# Shaping a nanobody against SdpR

The target is the bacterial transcriptional repressor SdpR: MSYLTEFFKIVSDETRLRIVILLAQGDLYVCQISGILNLSQPKVSKHLSKLRDLNYVVDERKEKYILYSLNLKDDVIKKLVQNIAENIEHYPVLSEDRKHLADKQIHLSQCKTKLPG

The starting nanobody, numbered sequentially along its chain, is: QVQLVESGGGLVQPGGSLRLSCAASGSTFSNRQRGWYRQAPGKQRELVAHIFRLGYANYADSVKGRFTISRDNAKNTVYLQMNSLKPEDTAVYYCNEGRESILDIIAGIIDEDGSWGQGTQVTVSS

Every structure and binding outcome here is a prediction from a modelled interface, not a measurement.

## CDR3 and the target's Q32

What is the predicted binding outcome of L103M/D104G in the binder's CDR3 loop? A large reduction. In the starting design, L103 rests against target L28, Q32, L101 and L108, while D104 hydrogen-bonds to target Q32. The variant cannot be placed reliably on the target, so its contacts are unknown, and the starting sequence remains the working design.

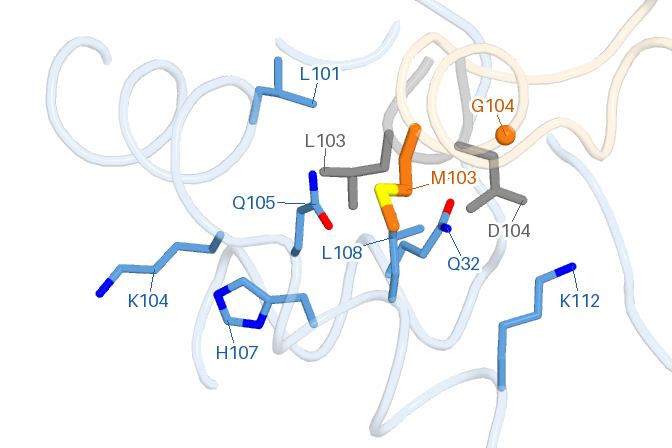
L103M/D104G near target Q32, L101 and L108, laid onto the earlier pose, with old side chains gray, new ones orange and target residues blue. These views use one predicted model apiece and draw its polar contacts as dashes; the description keeps to bonds found in a majority of the models.

Should we keep or toss Y56T/S101I? Toss it, as predicted binding is far worse. Binder Y56, in CDR2, lies against target Q25, and binder S101 touches target Y29 and hydrogen-bonds to Q32. An isoleucine side chain cannot make that bond, which may matter, but with two substitutions and no dependable pose, neither can be singled out.

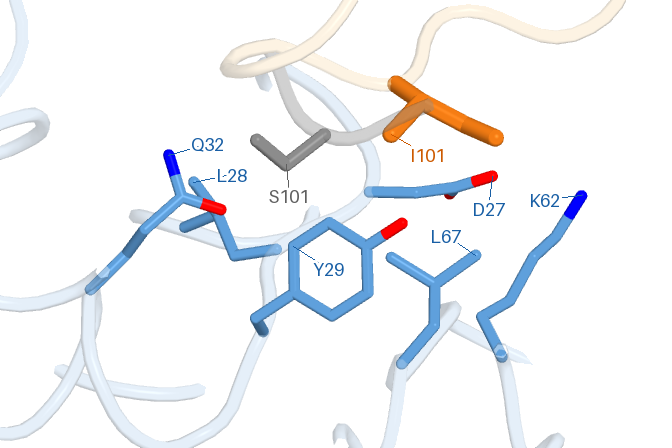
S101I among target D27, L28, Y29 and Q32.

What happens when the binder carries D104I alone? Predicted binding deteriorates sharply, and the working design stands. The aspartate's hydrogen bond to target Q32 is no longer possible, and no clear binding arrangement emerges. The cost may lie less in that one bond than in replacing a charged side chain with a greasy, branched one.

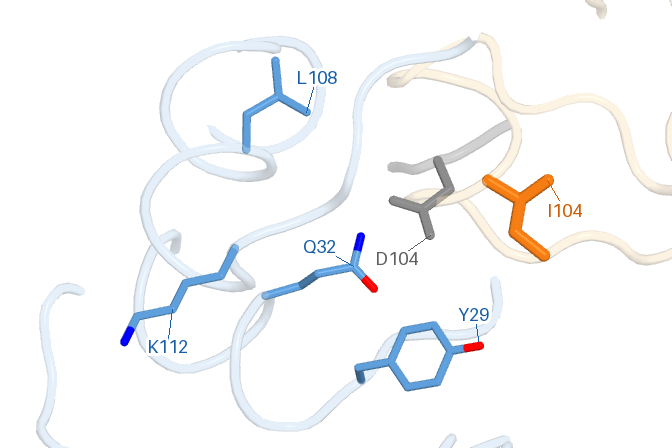
D104I with target Y29, Q32, L108 and K112.

## CDR2 and the target's A24

Would one expect L54S/Y56G to bind less well than the working design? No, better binding is predicted, and this variant becomes the working design. Binder L54 leans on target A24, L70 and K78; serine gives up K78 but adds a hydrogen bond to the backbone of A24. Binder G56 only grazes target A24 and Q25.

Elsewhere, binder R53 trades its hydrogen bond to the target's L70 backbone for contact with V58 and S69, and binder I102 reaches target Q25. The hydrogen bonds from binder E100 to target Y29 and from binder D104 to target Q32 disappear, so neither seems essential.

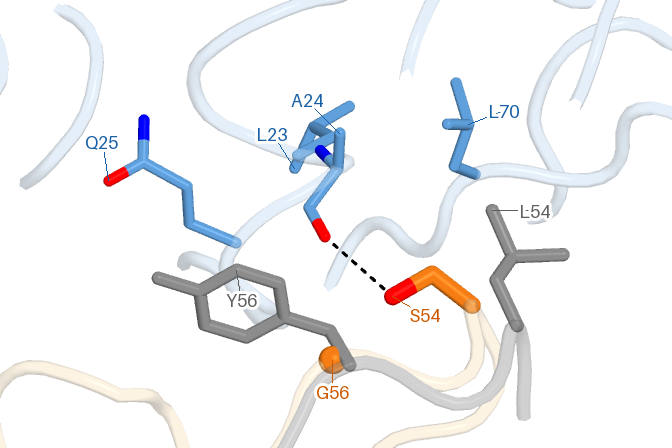
L54S/Y56G beside target A24, Q25 and L70, with the old binder laid onto the new pose.

Which direction does predicted affinity move with S54L, which restores the leucine? Steeply downward, so S54 stays. Leucine regains target K78 and makes a backbone hydrogen bond to Q82, but loses the bond to A24. The pose shifts, with binder R53 leaving target V58 and forming a salt bridge to D27. This variant isolates the value of serine alongside G56, and suggests that a small hydroxyl group seats the loop better than hydrophobic bulk.

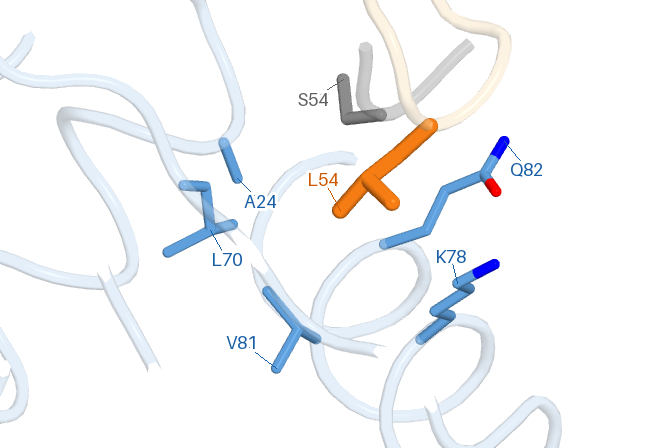
S54L near target A24, L70, K78 and Q82, with the old binder laid onto the new pose.

## CDR3 beside the target's Y29 and L101

What is the predicted binding outcome of L103V? An improvement, which is carried into the working design. Leucine contacts target L28, Q32 and L101, whereas valine keeps Q32 and L101 and exchanges L28 for H107. Binder I106 also gains contact with target A102. The shorter hydrophobic side chain may let this stretch of CDR3 settle more closely against the target's helical surface.

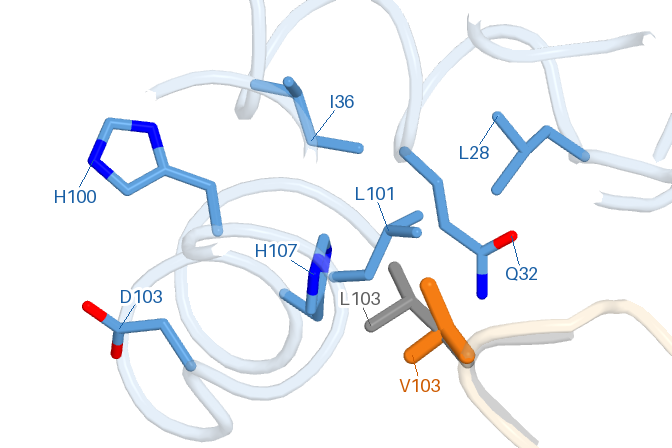
L103V among target L28, Q32, L101 and H107.

Is G56R/S101A one to keep or toss? Toss, because modelled binding worsens greatly. Alanine lacks the hydroxyl that binder S101 offers to target Q32, and arginine adds a long, charged side chain where glycine skims target A24 and Q25. Either could be responsible, and there is no trustworthy pose to help decide.

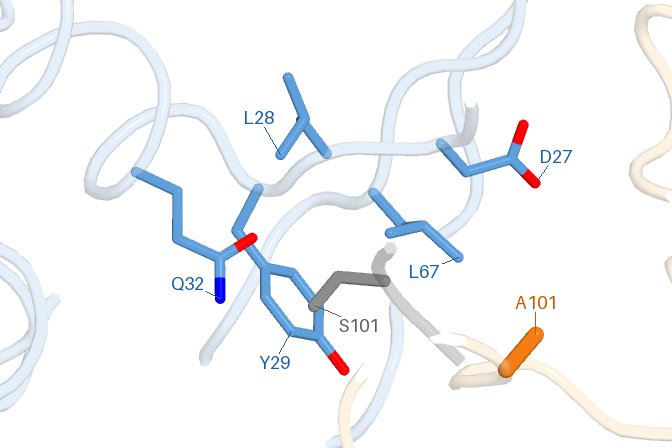
S101A near target D27, Y29 and Q32, with the variant laid onto the earlier pose.

What happens to binding when the nanobody carries Q33L/I106V? It is predicted to deteriorate badly, so the pair is dropped. Binder Q33, in CDR1, hydrogen-bonds to target D27, while leucine finds no lasting partner. Shortening binder I106 to valine preserves contact with target A102 but loses L101. CDR2 is affected too, as S54 lets go of target A24 and R53 of target V58, so the damage may be spread across the loops.

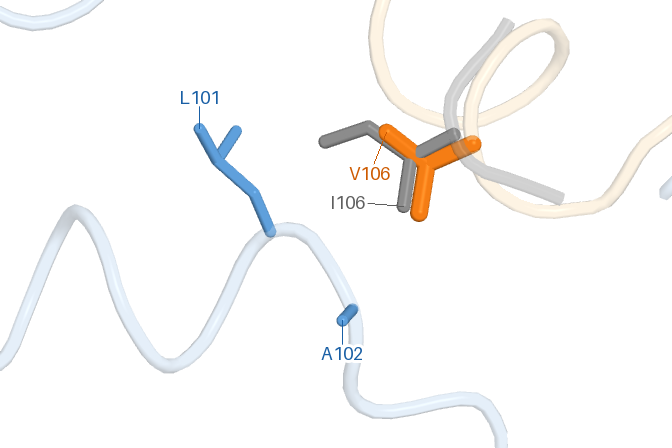
I106V beside target L101 and A102.

Would one anticipate weaker binding from S54M/S101G than from the working design? Yes, much weaker binding is predicted. Methionine reaches target K78, as leucine does, and bonds to target A24 through its own backbone. Glycine loses target Y29 and Q32 and only brushes D27. Binder R99 also loses its hydrogen bonds to target R61 and K62. The added hydrophobic contact apparently cannot offset these losses, and both serines stay.

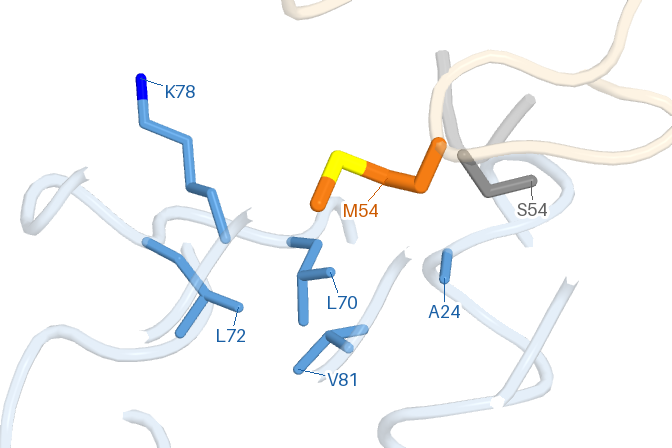
S54M near target A24, L70 and K78, with the old binder laid onto the new pose.

## The charged contacts and CDR2

Which way does predicted affinity move with R53L/R99M/V103N/D111R? Far downward, with no reliable pose, and nothing is carried forward. In the working design, binder R99 and D111 form salt bridges to target E60 and K62, respectively. Methionine removes the first charge, and arginine reverses the second. The variant also alters binder R53, which lies against target V58 and S69, and makes position 103 polar. Losing the matched charges is a plausible cause, though the substitutions cannot be separated.

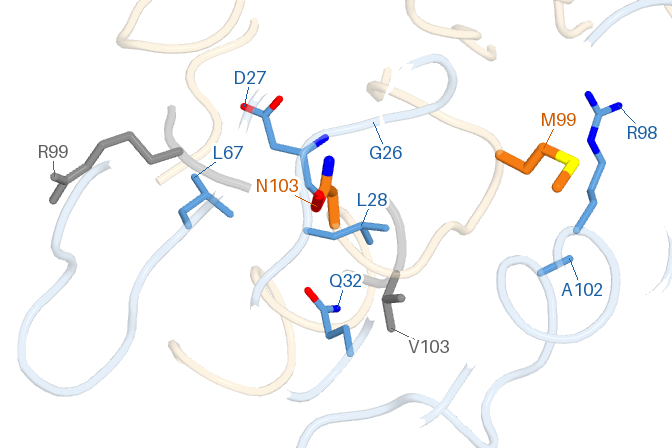
V103N and R99M, shown with target D27, L28, Q32 and L67.

What is the computed binding outcome of F29S/A57T/E100Q/G114A? An improvement, and all four substitutions enter the working design. Binder positions 29, 57 and 114 make no stable contact with the target before or after. E100Q gives up a salt bridge to target K62, leaving a glutamine that scarcely meets target D27 and L67. The contacts do not explain the gain, although they suggest that this salt bridge is dispensable.

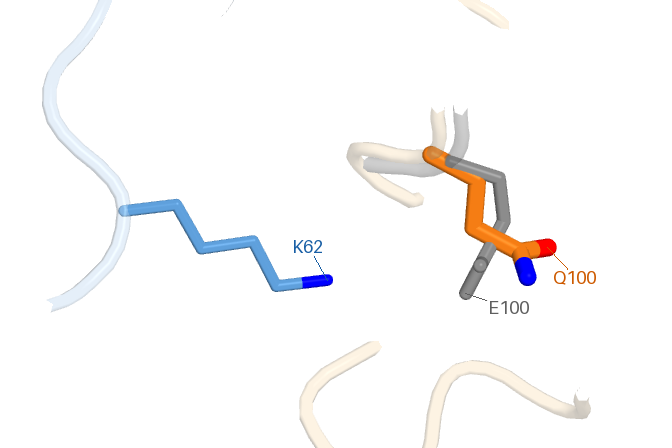
E100Q with target K62.

Do we keep or toss S54I/G56R? Toss it, since predicted binding worsens. Isoleucine holds on to target L70 but loses both the packing and the hydrogen bond at A24. The new arginine rests against target Q25, and binder R53 exchanges contact with target S69 for a bond to the L70 backbone. The result fits a preference for serine at binder position 54, though R56 may share the blame.

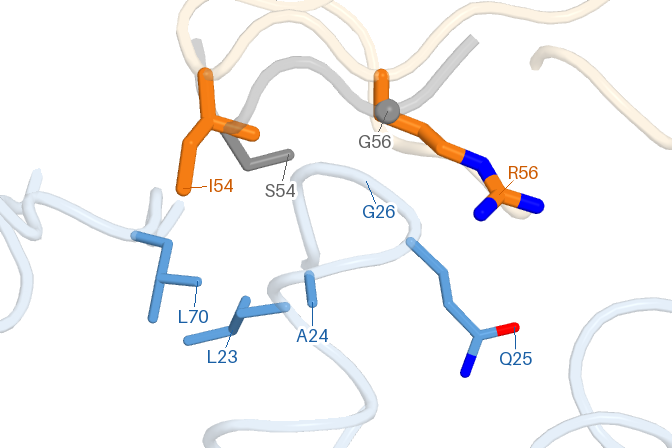
S54I/G56R beside target A24, Q25 and L70.

What happens when the binder carries R32V/E112R? Predicted binding stays about level, and the working design is unchanged. Valine removes the salt bridge from binder R32, in CDR1, to target E60, and binder R53 loses target S69. Binder position 112 goes from no lasting contact to a faint one with target G117. The R32 bridge therefore seems to matter little, unless the two substitutions offset each other.

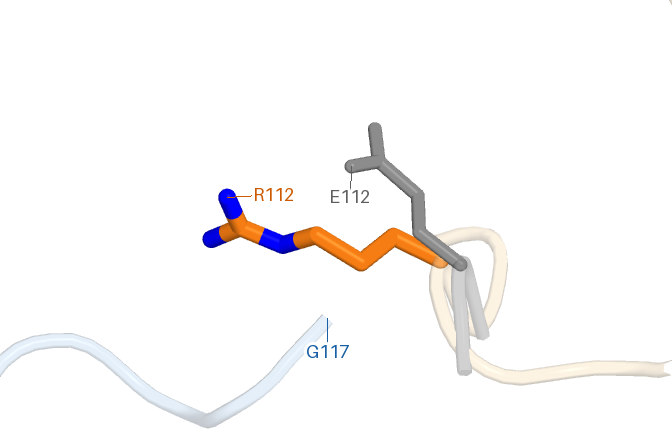
E112R with target G117.

## CDR3 along the target's Q25 to Q32

Would one expect S101L/V103N to bind less well than the working design? Yes, far weaker binding is expected, and the variant is set aside. Leucine cannot reproduce the serine's hydrogen bond to target Q32, while asparagine puts a polar amide where valine meets target Q32, L101 and H107. Both are plausible mismatches, but the variant has no settled pose in which to check them.

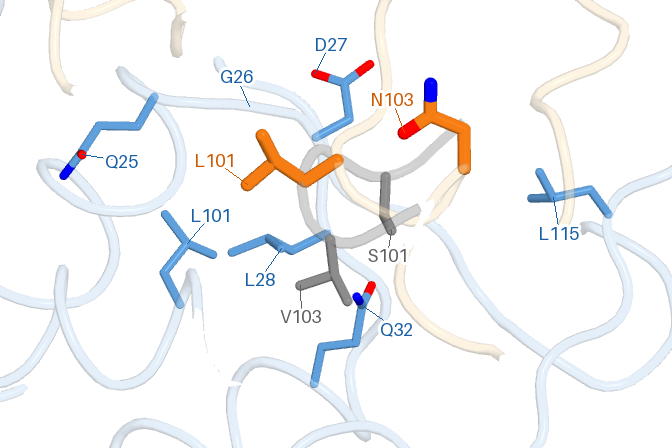
S101L/V103N in the binder, with target D27, L28, Q32 and L101.

In which direction does predicted affinity move with R32D/S101G/I102V/I106V? Sharply downward, so none of these is kept. Binder D32 loses the salt bridge to target E60, and binder G101 loses target Y29 and Q32. Valine at 102 retains the backbone hydrogen bond with target D27 but no longer reaches Q25 or L101. Binder V103 also slips off target L101, and V106 makes no steady contact. Trimming these side chains together may strip away too much of the loop's packing.

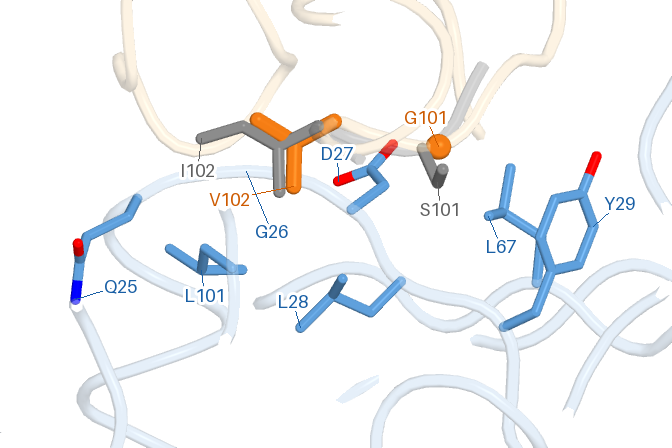
I102V and S101G among target Q25, D27, L28, Y29 and L101.

What is the predicted binding outcome of G56L/I102Y? A reduction, which leaves the working design in place. Tyrosine keeps the backbone bond with target D27 and the contacts with Q25, G26 and L101, but loses L28. Binder L56 settles against target A24, while binder S54 loses its hydrogen bond there. A new salt bridge from binder R53 to target E60 does not appear to compensate, and the extra bulk at either position could be the cause.

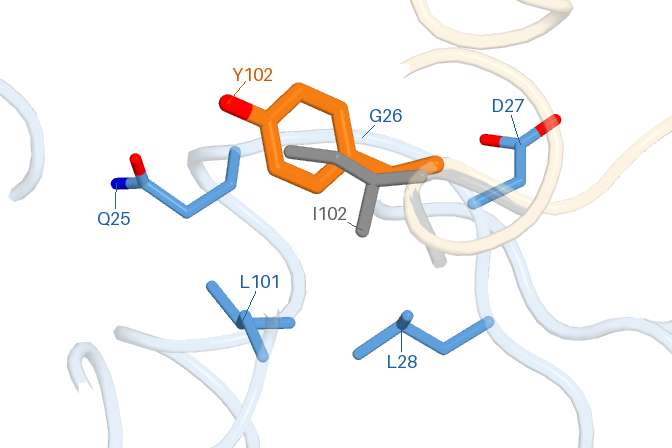
I102Y among target Q25, G26, D27, L28 and L101.

## The interface as a whole

The best design carries F29S/L54S/Y56G/A57T/E100Q/L103V/G114A. Its interface is modelled with confidence, and it is predicted to bind far better than the starting nanobody.

Its sequence is: QVQLVESGGGLVQPGGSLRLSCAASGSTSSNRQRGWYRQAPGKQRELVAHIFRSGGTNYADSVKGRFTISRDNAKNTVYLQMNSLKPEDTAVYYCNEGRQSIVDIIAGIIDEDASWGQGTQVTVSS

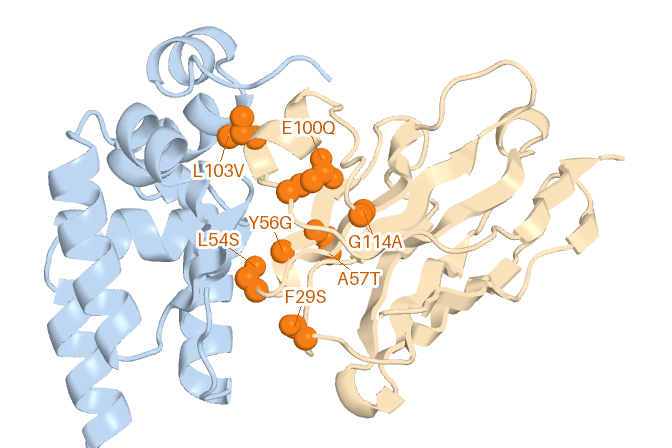
The whole final complex, with the target pale blue, the binder pale orange and the side chains that differ from the start as orange spheres.

The predictions favor a CDR3 that combines a small polar residue with a cluster of aliphatic ones. Binder S101 hydrogen-bonds to target Q32, binder I102 pairs its backbone with target D27, and binder I102, V103 and I106 gather around target L101. Valine is preferred to leucine at 103. Every variant that replaces binder S101, I102 or I106 fares worse, though always with other substitutions present.

In CDR2, the predictions favor serine at 54, bonded to the backbone of target A24, with F52 against target G26 and D27 and R53 against target V58 and S69. Glycine at 56 accompanies this arrangement, but its own contribution is not isolated. Binder Q33 adds a hydrogen bond to target D27, and binder R99 and D111 supply opposite charges to target E60 and K62. The salt bridges from binder R32 and E100 look more expendable.

The clearest things to avoid, by these predictions, are a large hydrophobic residue at binder position 54 and isoleucine in place of D104. With less certainty, they also argue against removing the hydroxyl at 101, shrinking or enlarging I102, putting asparagine at 103, and disturbing the charges at 99 and 111.